User: The target is RuvB, the bacterial Holliday junction branch migration complex subunit, and the binder is a 70-residue minibinder.
Target sequence: MSSKQDPKNVEKAIEKTEYVVLDTTLRPTRWDDYIGQKHIKDNIKILLQAASERGHIPEHILFYGPPGLGKTTLAHLIAKETGRQMKITSGPAIEKVGDLASILTNLAAGDILFIDEIHRLNKIVEEILYPAMESGVLDIIIGKGPSARTIQLDLPPFTLIAATTRVAMISSPLRSRFSGGVFRLEFYSNEEIAKIPRRGSFKRNCQKKPVHAPHC
Starting binder: MSLYEILVAIVRELSEVIEEGNADPELVLIIFRYLIIRFERNKEKFSEEQRERLERMLEKLADSIEEFLQ

Predicted starting complex, target first:
Amino acid sequence: MSSKQDPKNVEKAIEKTEYVVLDTTLRPTRWDDYIGQKHIKDNIKILLQAASERGHIPEHILFYGPPGLGKTTLAHLIAKETGRQMKITSGPAIEKVGDLASILTNLAAGDILFIDEIHRLNKIVEEILYPAMESGVLDIIIGKGPSARTIQLDLPPFTLIAATTRVAMISSPLRSRFSGGVFRLEFYSNEEIAKIPRRGSFKRNCQKKPVHAPHC
Amino acid sequence: MSLYEILVAIVRELSEVIEEGNADPELVLIIFRYLIIRFERNKEKFSEEQRERLERMLEKLADSIEEFLQ
Repeated sequence: MSSKQDPKNVEKAIEKTEYVVLDTTLRPTRWDDYIGQKHIKDNIKILLQAASERGHIPEHILFYGPPGLGKTTLAHLIAKETGRQMKITSGPAIEKVGDLASILTNLAAGDILFIDEIHRLNKIVEEILYPAMESGVLDIIIGKGPSARTIQLDLPPFTLIAATTRVAMISSPLRSRFSGGVFRLEFYSNEEIAKIPRRGSFKRNCQKKPVHAPHC
Repeated sequence: MSLYEILVAIVRELSEVIEEGNADPELVLIIFRYLIIRFERNKEKFSEEQRERLERMLEKLADSIEEFLQ
């Protein structure tokens, strides 16, 4: 039996509910304030606690699922829970090797790098990212022709959190480097939607439409 | 290799690439900024002699980069 929740129709309903129920002003600052995705939250809390107990940075994590389900919000919660700074970018924003190199070389030890739409990285950039994720090194090929050489830069430890709406487009080599896990976000249930708080008085200029999931 | 030896090696490699004249200017600047950041963030870990030598090497490299970018 076909479901009444055709993905396109559910996506439209979620977007409308997001503008009506949830306001744009605040992200949850605690796990308990983030509505939904209990299985993912529980698994991530265990992973973060294990890393903290060992004195290690968190392992790399990939989130996937339809837009509007809080992938970026989960990344923000991870950053806040661990006390780490987060740098945000997207696959489309990284057009060439120099763009990725600039981002990675500006990270401080323990930083989180969030890449939205990671499936949109070009292949050359993706290949440079592999050793950065695996070994914390950035290999820059500089010069041309027979005089070309590789200069290897050591990166401080960092955690990659990535998001995609199209997990099937993630290559096997890239997926295997998310040692912290690959997590599928699910549509909110009707019960979960009903629990989303309404704020009628915050941010007067932005309070015309509450939003369903935190964003900004 | 110590961090000092690593930075010295990168300075030398970048200097050679610049002298050869076929480097992408953007990548030259990215590597130079990396050197500055790593030196400044770890300055207290170097001996006084090491800091003075790296400063001189980085100043010469900066001059070479300036000429290269013209």
Where does the binder sit?

Model: Its two helices lie across target strands carrying Ile140, Ile142, Ile151 and Leu153, a greasy surface with Arg149 at one side. Helix 2 also runs along the target helix from Gly98 to Asn106. Leu27, Ile30 and Ile31 of the binder cover nonpolar ground, Glu13, Glu16 and Glu20 face Arg149, and Tyr34 and Arg41 hydrogen-bond to target backbone. All of this is computed, not measured: poses and mutation effects alike are inferred from a structure prediction model's own judgement of the interface.

User: The first design is Ile6His. Ile6, on helix 1, only grazes target Asp154. Would one anticipate the variant to bind the target less well than the starting binder?

Model: No; one would anticipate better binding, and His6 is carried forward. Its side chain hydrogen-bonds to the backbone of Asp154 and rests against that residue. A plausible reason is that a polar ring suits this polar edge better than an isoleucine with little to cover.

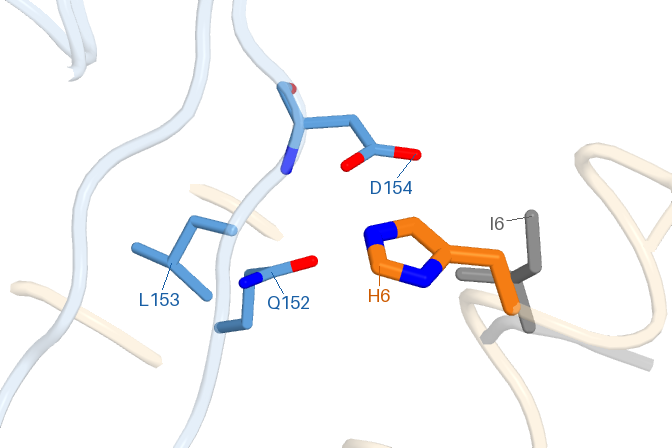
Ile6His with the old side chain in gray, the new one in orange and target residues Gln152, Leu153 and Asp154 in blue. Each close-up shows one of several predicted models, with close polar atoms joined by dashes; the text follows the consensus of the predictions, so the two can differ.

User: Next is Ile36Val, on helix 2, where Ile36 has no steady target contact. Does it reduce the binder's predicted affinity for the target?

Model: No, predicted affinity seems steady, and the running best keeps Ile36. Val36 has no steady target contact either. The swap trades one nonpolar side chain for a slightly smaller one away from the interface, which probably explains the small effect.

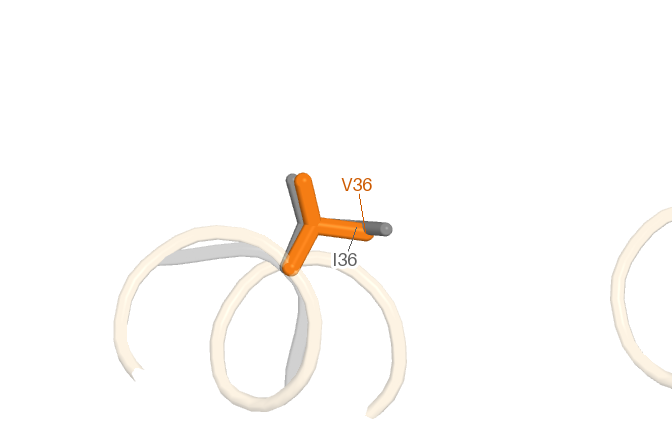
Ile36Val, with no target residue close enough to be drawn.

User: Now Ala23Asp/Leu27Val/Arg41Val. Ala23, in the loop between the helices, packs on Ile142. On helix 2, Leu27 covers Ile140 and Ile142, while Arg41 hydrogen-bonds to the backbone of Leu107 and lies against Ala108. Is this variant predicted to be a poorer binder than the running best?

Model: Yes, a much poorer binder is predicted, so none of the three is kept. Asp23 gains a hydrogen bond to the backbone of Gly143, but Val27 reaches only Ile142 and Val41 has no steady contact. Ile31 also loses Ile151 and Leu153. Losing arginine's polar reach may contribute, though the trio can't be separated.

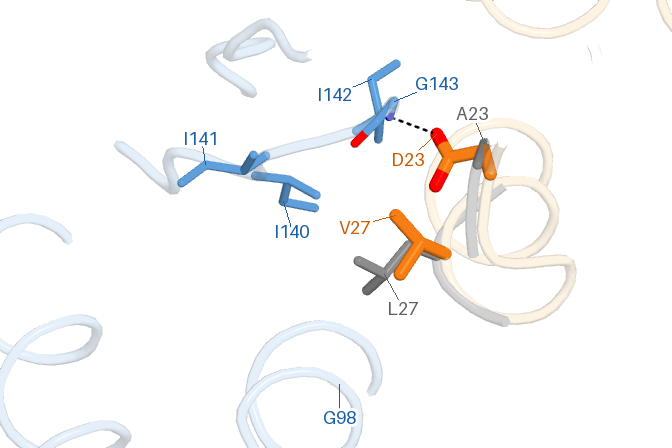
Ala23Asp and Leu27Val near target residues Gly98, Ile140, Ile141, Ile142 and Gly143.

User: Take Leu27Tyr alone, then. Leu27 still packs on Ile140 and Ile142. Would one anticipate this variant to bind the target less well than the running best?

Model: No, comparable binding is anticipated, and Leu27 stays. Tyr27 covers the same two isoleucines and adds Gly98. Its large aromatic ring can probably stand in for leucine on this nonpolar patch.

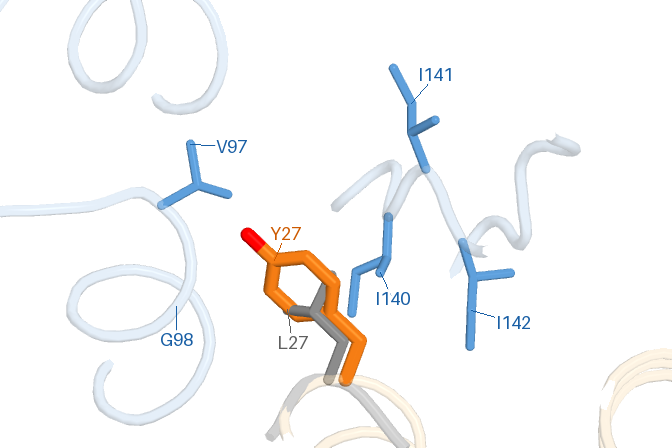
Leu27Tyr beside target residues Val97, Gly98, Ile140, Ile141 and Ile142.

User: The next design is Ile10Val/Glu13Gln/Ile37Leu. On helix 1, Ile10 packs on Ile151 and Leu153, and Glu13 forms a salt bridge with Arg149 while lying against Ile151. Ile37, on helix 2, packs on Asn106. Does the combination reduce predicted affinity?

Model: No, predicted affinity seems to increase, and all three mutations join His6 in the running best. Val10 keeps Leu153 but not Ile151, Gln13 keeps Ile151 but gives up the salt bridge, and Leu37 still packs on Asn106. Elsewhere, Leu14 now reaches Ile151 and Arg41 adds a hydrogen bond to the backbone of Asn106. Those gains may offset the losses, but no single mutation can be credited.

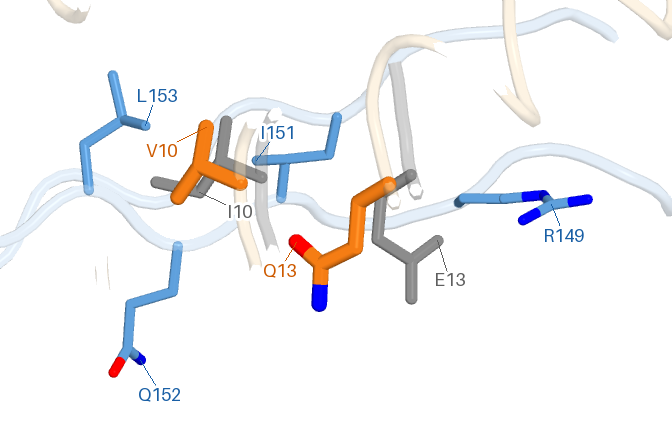
Ile10Val and Glu13Gln near target residues Arg149, Ile151, Gln152 and Leu153.

User: Against that new running best, consider Glu20Lys/Ile31Lys/Tyr34Phe. Glu20, on helix 1, pairs with Arg149. On helix 2, Ile31 packs on Ile140, Ile151 and Leu153, and Tyr34 packs on Thr105, Leu153 and Asp154 while hydrogen-bonding to the backbone of Asp154. Is this variant predicted to be a poorer binder?

Model: Yes, far poorer by prediction, and the running best is unchanged. The model finds no placement it trusts, so there are no new contacts to interpret. Putting a charged lysine at position 31, amid nonpolar target residues, is a likely contributor, but the three changes came together.

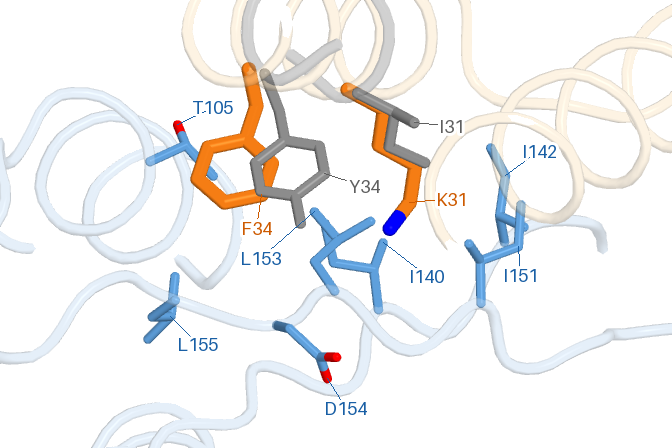
Ile31Lys and Tyr34Phe, laid onto the earlier design's pose, near target residues Thr105, Ile140, Ile142, Ile151, Leu153, Asp154 and Leu155.

User: Back to position 27 with Leu27Ala, where leucine packs on Ile140 and Ile142. Is this variant predicted to bind less well than the running best?

Model: No, comparable binding is anticipated, and leucine remains. Ala27 touches only Ile142, and Ile30 loses Ser102. The lost contacts don't show up as a loss in the prediction; perhaps a small nonpolar residue is enough here because its neighbors hold the patch.

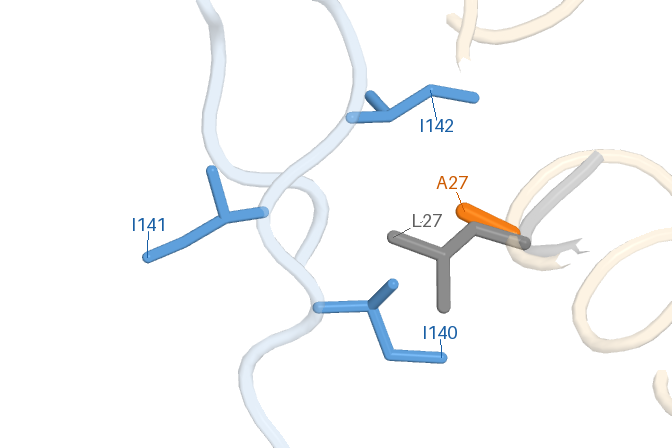
Leu27Ala, with the old binder laid onto the new pose, near target residues Ile140, Ile141 and Ile142.

User: Next, His6Asn/Glu16Gln/Ile31Asn. His6 now packs on Leu153 and Asp154 and hydrogen-bonds to the backbone of Asp154. Glu16, on helix 1, has a salt bridge with Arg149, and Ile31 covers Ile140, Ile151 and Leu153. Does this reduce predicted affinity?

Model: Yes, predicted affinity seems to fall sharply, so the running best stands. Asn6 still hydrogen-bonds to Asp154, and Gln16 packs on Arg149 without the salt bridge. Asn31 keeps only Ile151. A polar side chain on that nonpolar patch is a reasonable suspect, though not an isolated one.

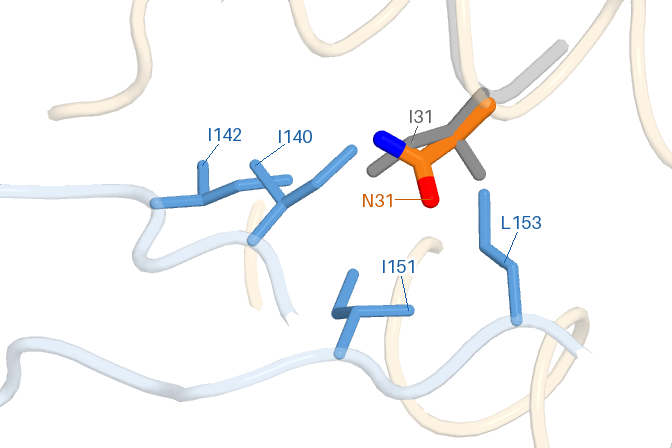
Ile31Asn near target residues Ile140, Ile142, Ile151 and Leu153.

User: What about His6Asn/Glu16Lys/Ile30Asp? His6 and Glu16 have the contacts just described, and Ile30, on helix 2, packs on Gly98, Ala101 and Ser102. Is this variant predicted to be a poorer binder than the running best?

Model: Yes, a far poorer one is predicted, and nothing is carried forward. Asn6 now hydrogen-bonds to the backbone of Gln152, Lys16 sits near Arg149 with the same charge, and Asp30 hardly meets Gly98 and Ser102. Arg38 gains a salt bridge with Asp154, yet the prediction is still poor. A charge replacing the nonpolar Ile30 may matter, but this trio can't prove it.

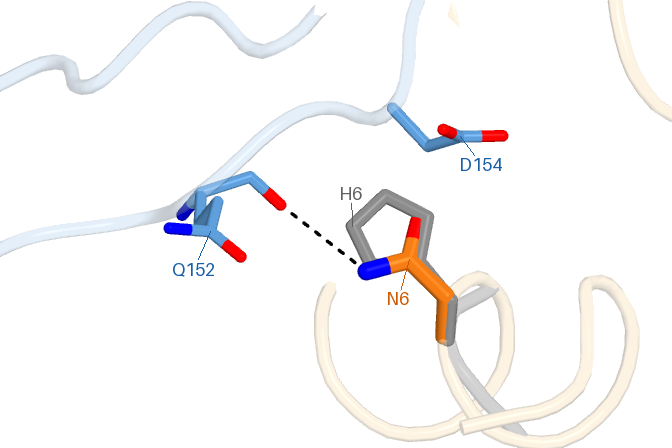
His6Asn, with the old binder laid onto the new pose, near target residues Gln152 and Asp154.

User: Now Leu27Arg/Tyr34His/Arg41Asn, all on helix 2. Leu27 packs on Ile140 and Ile142. Tyr34 packs on Thr105, Leu153 and Asp154 and hydrogen-bonds to the backbone of Asp154. Arg41 hydrogen-bonds to the backbone of Asn106 and Leu107 and packs on Ala108. Would one anticipate this variant to bind the target less well than the running best?

Model: Yes, much weaker binding is predicted, and the running best holds. Arg27 keeps both isoleucines and adds a hydrogen bond to the backbone of Ile141. His34 keeps its hydrogen bond and most of its packing. Asn41, however, has no steady contact, perhaps because it is too short to replace arginine. That is the clearest loss, but not an isolated cause.

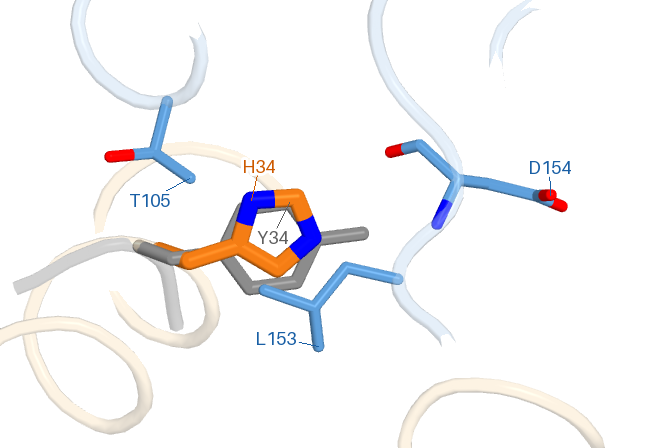
Tyr34His near target residues Thr105, Leu153 and Asp154.

User: The next design is Asp24Asn, in the loop, where Asp24 only skims Ile142. Does it reduce predicted affinity?

Model: No, predicted affinity seems steady, and Asp24 is retained. Asn24 skims Ile142 and Gly143, while neighboring Asn22 gains a backbone-to-backbone hydrogen bond with Lys144. Removing a charge probably matters little where contact is so light.

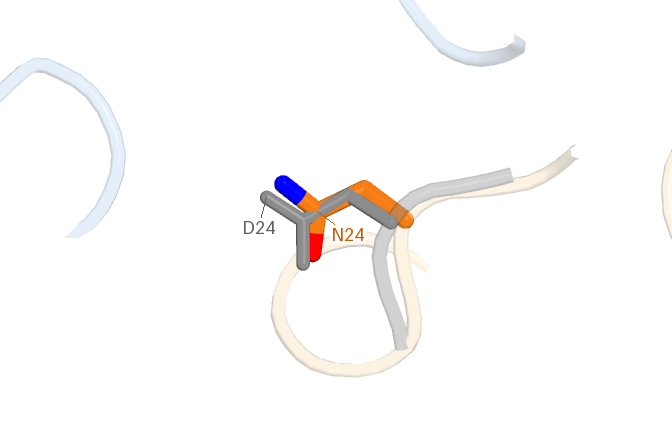
Asp24Asn, with no target residue close enough to be drawn.

User: And Asn22His, in the same loop? Asn22 lightly touches Gly143, Lys144 and Ser147. Is this variant predicted to be a poorer binder?

Model: No, an equivalent binder is predicted, so Asn22 stays. His22 makes similarly light contact with Gly143 and Lys144. Swapping one polar side chain for another probably changes little at this margin.

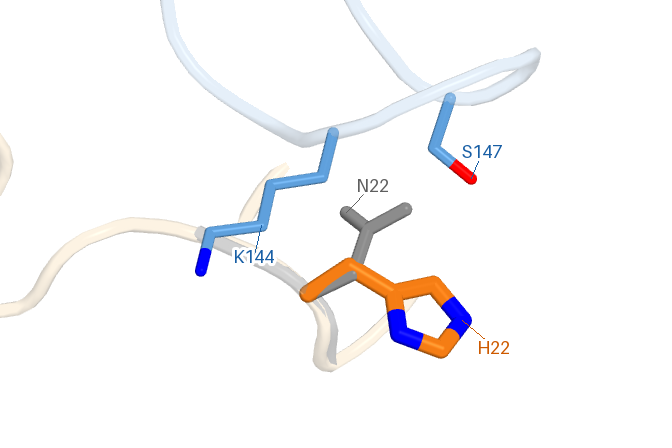
Asn22His, with the old binder laid onto the new pose, near target residues Lys144 and Ser147.

User: Consider His6Tyr/Glu26His/Tyr34Asn. His6 and Tyr34 both pack on Leu153 and Asp154 and hydrogen-bond to the backbone of Asp154; Tyr34 also covers Thr105. Glu26, on helix 2, forms a salt bridge with Lys96 but lies near like-charged Asp99. Would one anticipate this variant to bind the target less well than the running best?

Model: Yes, far weaker binding is predicted, and all three are dropped. Tyr6 keeps its old contacts and adds a hydrogen bond to the backbone of Gln152. His26 loses the salt bridge and merely brushes Gly98, while Asn34 loses its bond to Asp154. Val10, Leu37 and Arg38 also lose packing. Asparagine's lack of an aromatic ring may hurt at position 34, though the blame is shared.

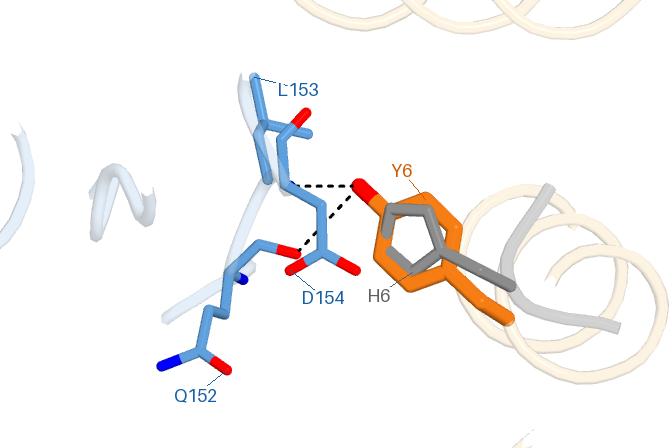
His6Tyr near target residues Gln152, Leu153 and Asp154.

User: Ile30Arg comes by itself. Ile30 packs on Gly98, Ala101 and Ser102. Does the mutation reduce predicted affinity?

Model: Yes, predicted affinity seems to drop sharply, and Ile30 is kept. Arg30 hydrogen-bonds to Ser102 and to the backbone of Gly98, but loses the packing on Ala101. Leu14 loses Ile151 and Ile31 loses Leu153. Here one mutation accounts for the whole drop, probably because a large charged side chain fits poorly where a nonpolar one was packed.

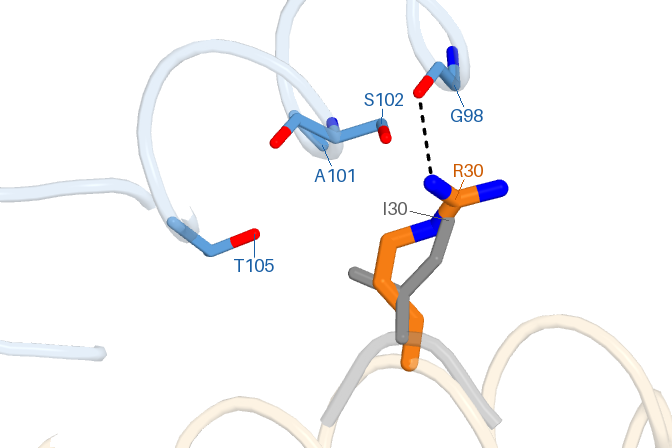
Ile30Arg near target residues Gly98, Ala101, Ser102 and Thr105.

User: Next is Leu37Trp, on helix 2, where Leu37 packs on Asn106. Is this variant predicted to be a poorer binder than the running best?

Model: Yes, a plainly poorer binder is predicted, and Leu37 remains. Trp37 still packs on Asn106 and adds Thr105, Leu107 and Ala108, but Arg41 loses both backbone hydrogen bonds and its packing on Ala108. The bulky ring seems to take over arginine's ground, a trade that may explain the decline.

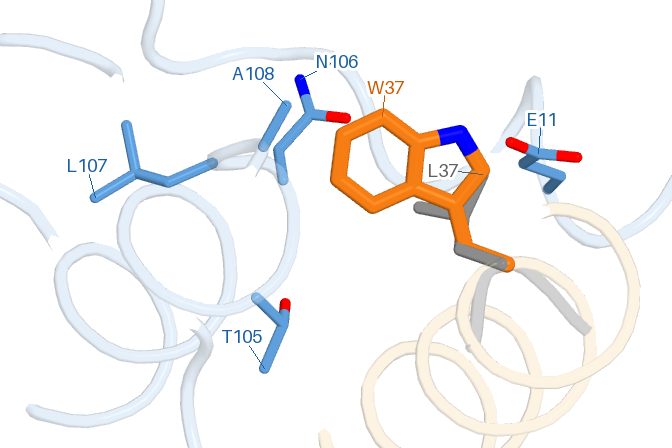
Leu37Trp, with the old binder laid onto the new pose, near target residues Glu11, Thr105, Asn106, Leu107 and Ala108.

User: Glu16Phe replaces a helix 1 residue that forms a salt bridge with Arg149. Would one anticipate this variant to bind the target less well than the running best?

Model: No, comparable binding is anticipated, and Glu16 stays. Phe16 packs on Arg149 instead. An aromatic ring can lie favorably against arginine, and Glu20 still supplies a negative charge, which together may cover the lost salt bridge.

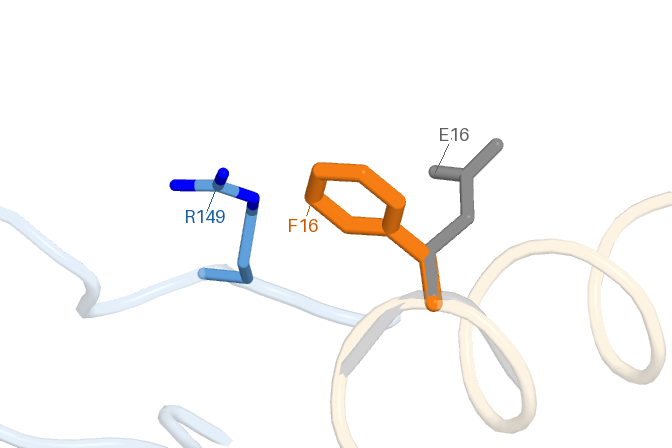
Glu16Phe near target residue Arg149.

User: Then Glu20Lys, also on helix 1, where Glu20 has its own salt bridge with Arg149. Does it reduce predicted affinity?

Model: No, predicted affinity seems steady, and the running best keeps Glu20. Lys20 puts a like charge near Arg149, and Arg41 loses its hydrogen bond to the backbone of Asn106. Asn22 gains packing and a backbone-to-backbone hydrogen bond with Lys144. These contacts don't settle why the prediction holds level.

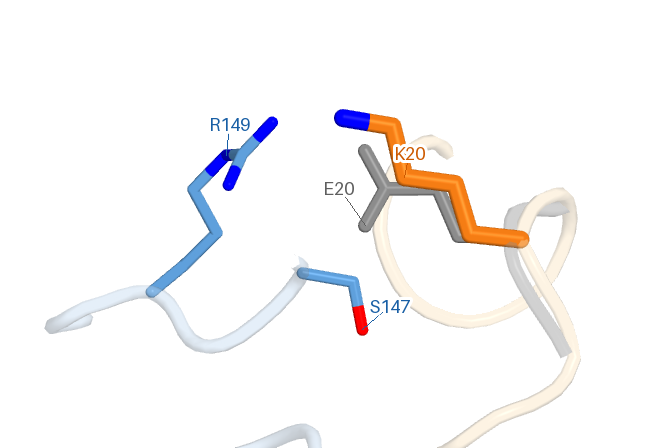
Glu20Lys, with the old binder laid onto the new pose, near target residues Ser147 and Arg149.

User: Which design finishes as the best?

Model: The one combining Ile6His with Ile10Val/Glu13Gln/Ile37Leu. It is predicted to bind far better than the starting binder, with a confidently modelled interface, though whether it really binds is unknown.
Final binder: MSLYEHLVAVVRQLSEVIEEGNADPELVLIIFRYLILRFERNKEKFSEEQRERLERMLEKLADSIEEFLQ

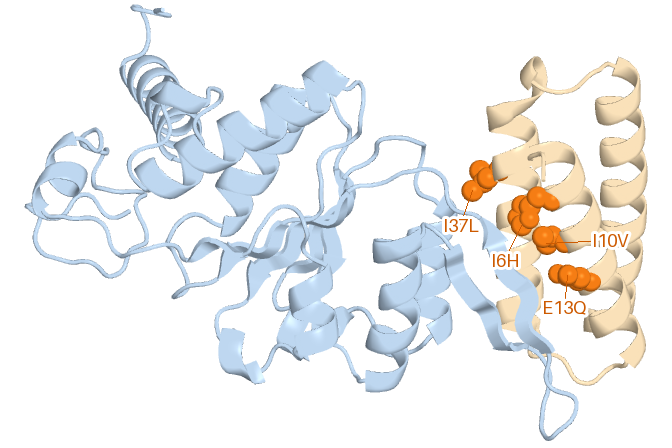
The whole final complex, with the target in pale blue, the binder in pale orange and the side chains that differ from the start as orange spheres.

User: So what does this target want from a binder?

Model: The predictions favor a nonpolar core on helix 2. Ile30 has the firmest case: arginine alone is heavily penalized there despite new hydrogen bonds, so avoid charge facing Gly98, Ala101 and Ser102. Ile31 probably needs to stay nonpolar over Ile140, Ile151 and Leu153, since both designs with a polar residue there fare badly, though always alongside other changes. Position 27 is more forgiving, with leucine, tyrosine and alanine predicted to be about equal.

Toward the far end of helix 2, keep Tyr34 and Arg41 for their hydrogen bonds to target backbone. Every design that changes either one is predicted to do much worse, but never in isolation. Leucine suits position 37, whereas tryptophan there displaces Arg41.

On helix 1, histidine at position 6 is favored over isoleucine beside Asp154; asparagine and tyrosine appear only in poor combinations, so they remain unresolved. Near Arg149, acidic residues make sensible partners, yet no single salt bridge looks essential: Glu16Phe and Glu20Lys each hold level, and Glu13Gln belongs to an improved trio. Loop positions 22 and 24 tolerate the polar swaps tried, and position 36 accepts valine. The broader lesson is that new contacts seem to be a poor bargain when they cost the nonpolar packing or the backbone hydrogen bonds already in place.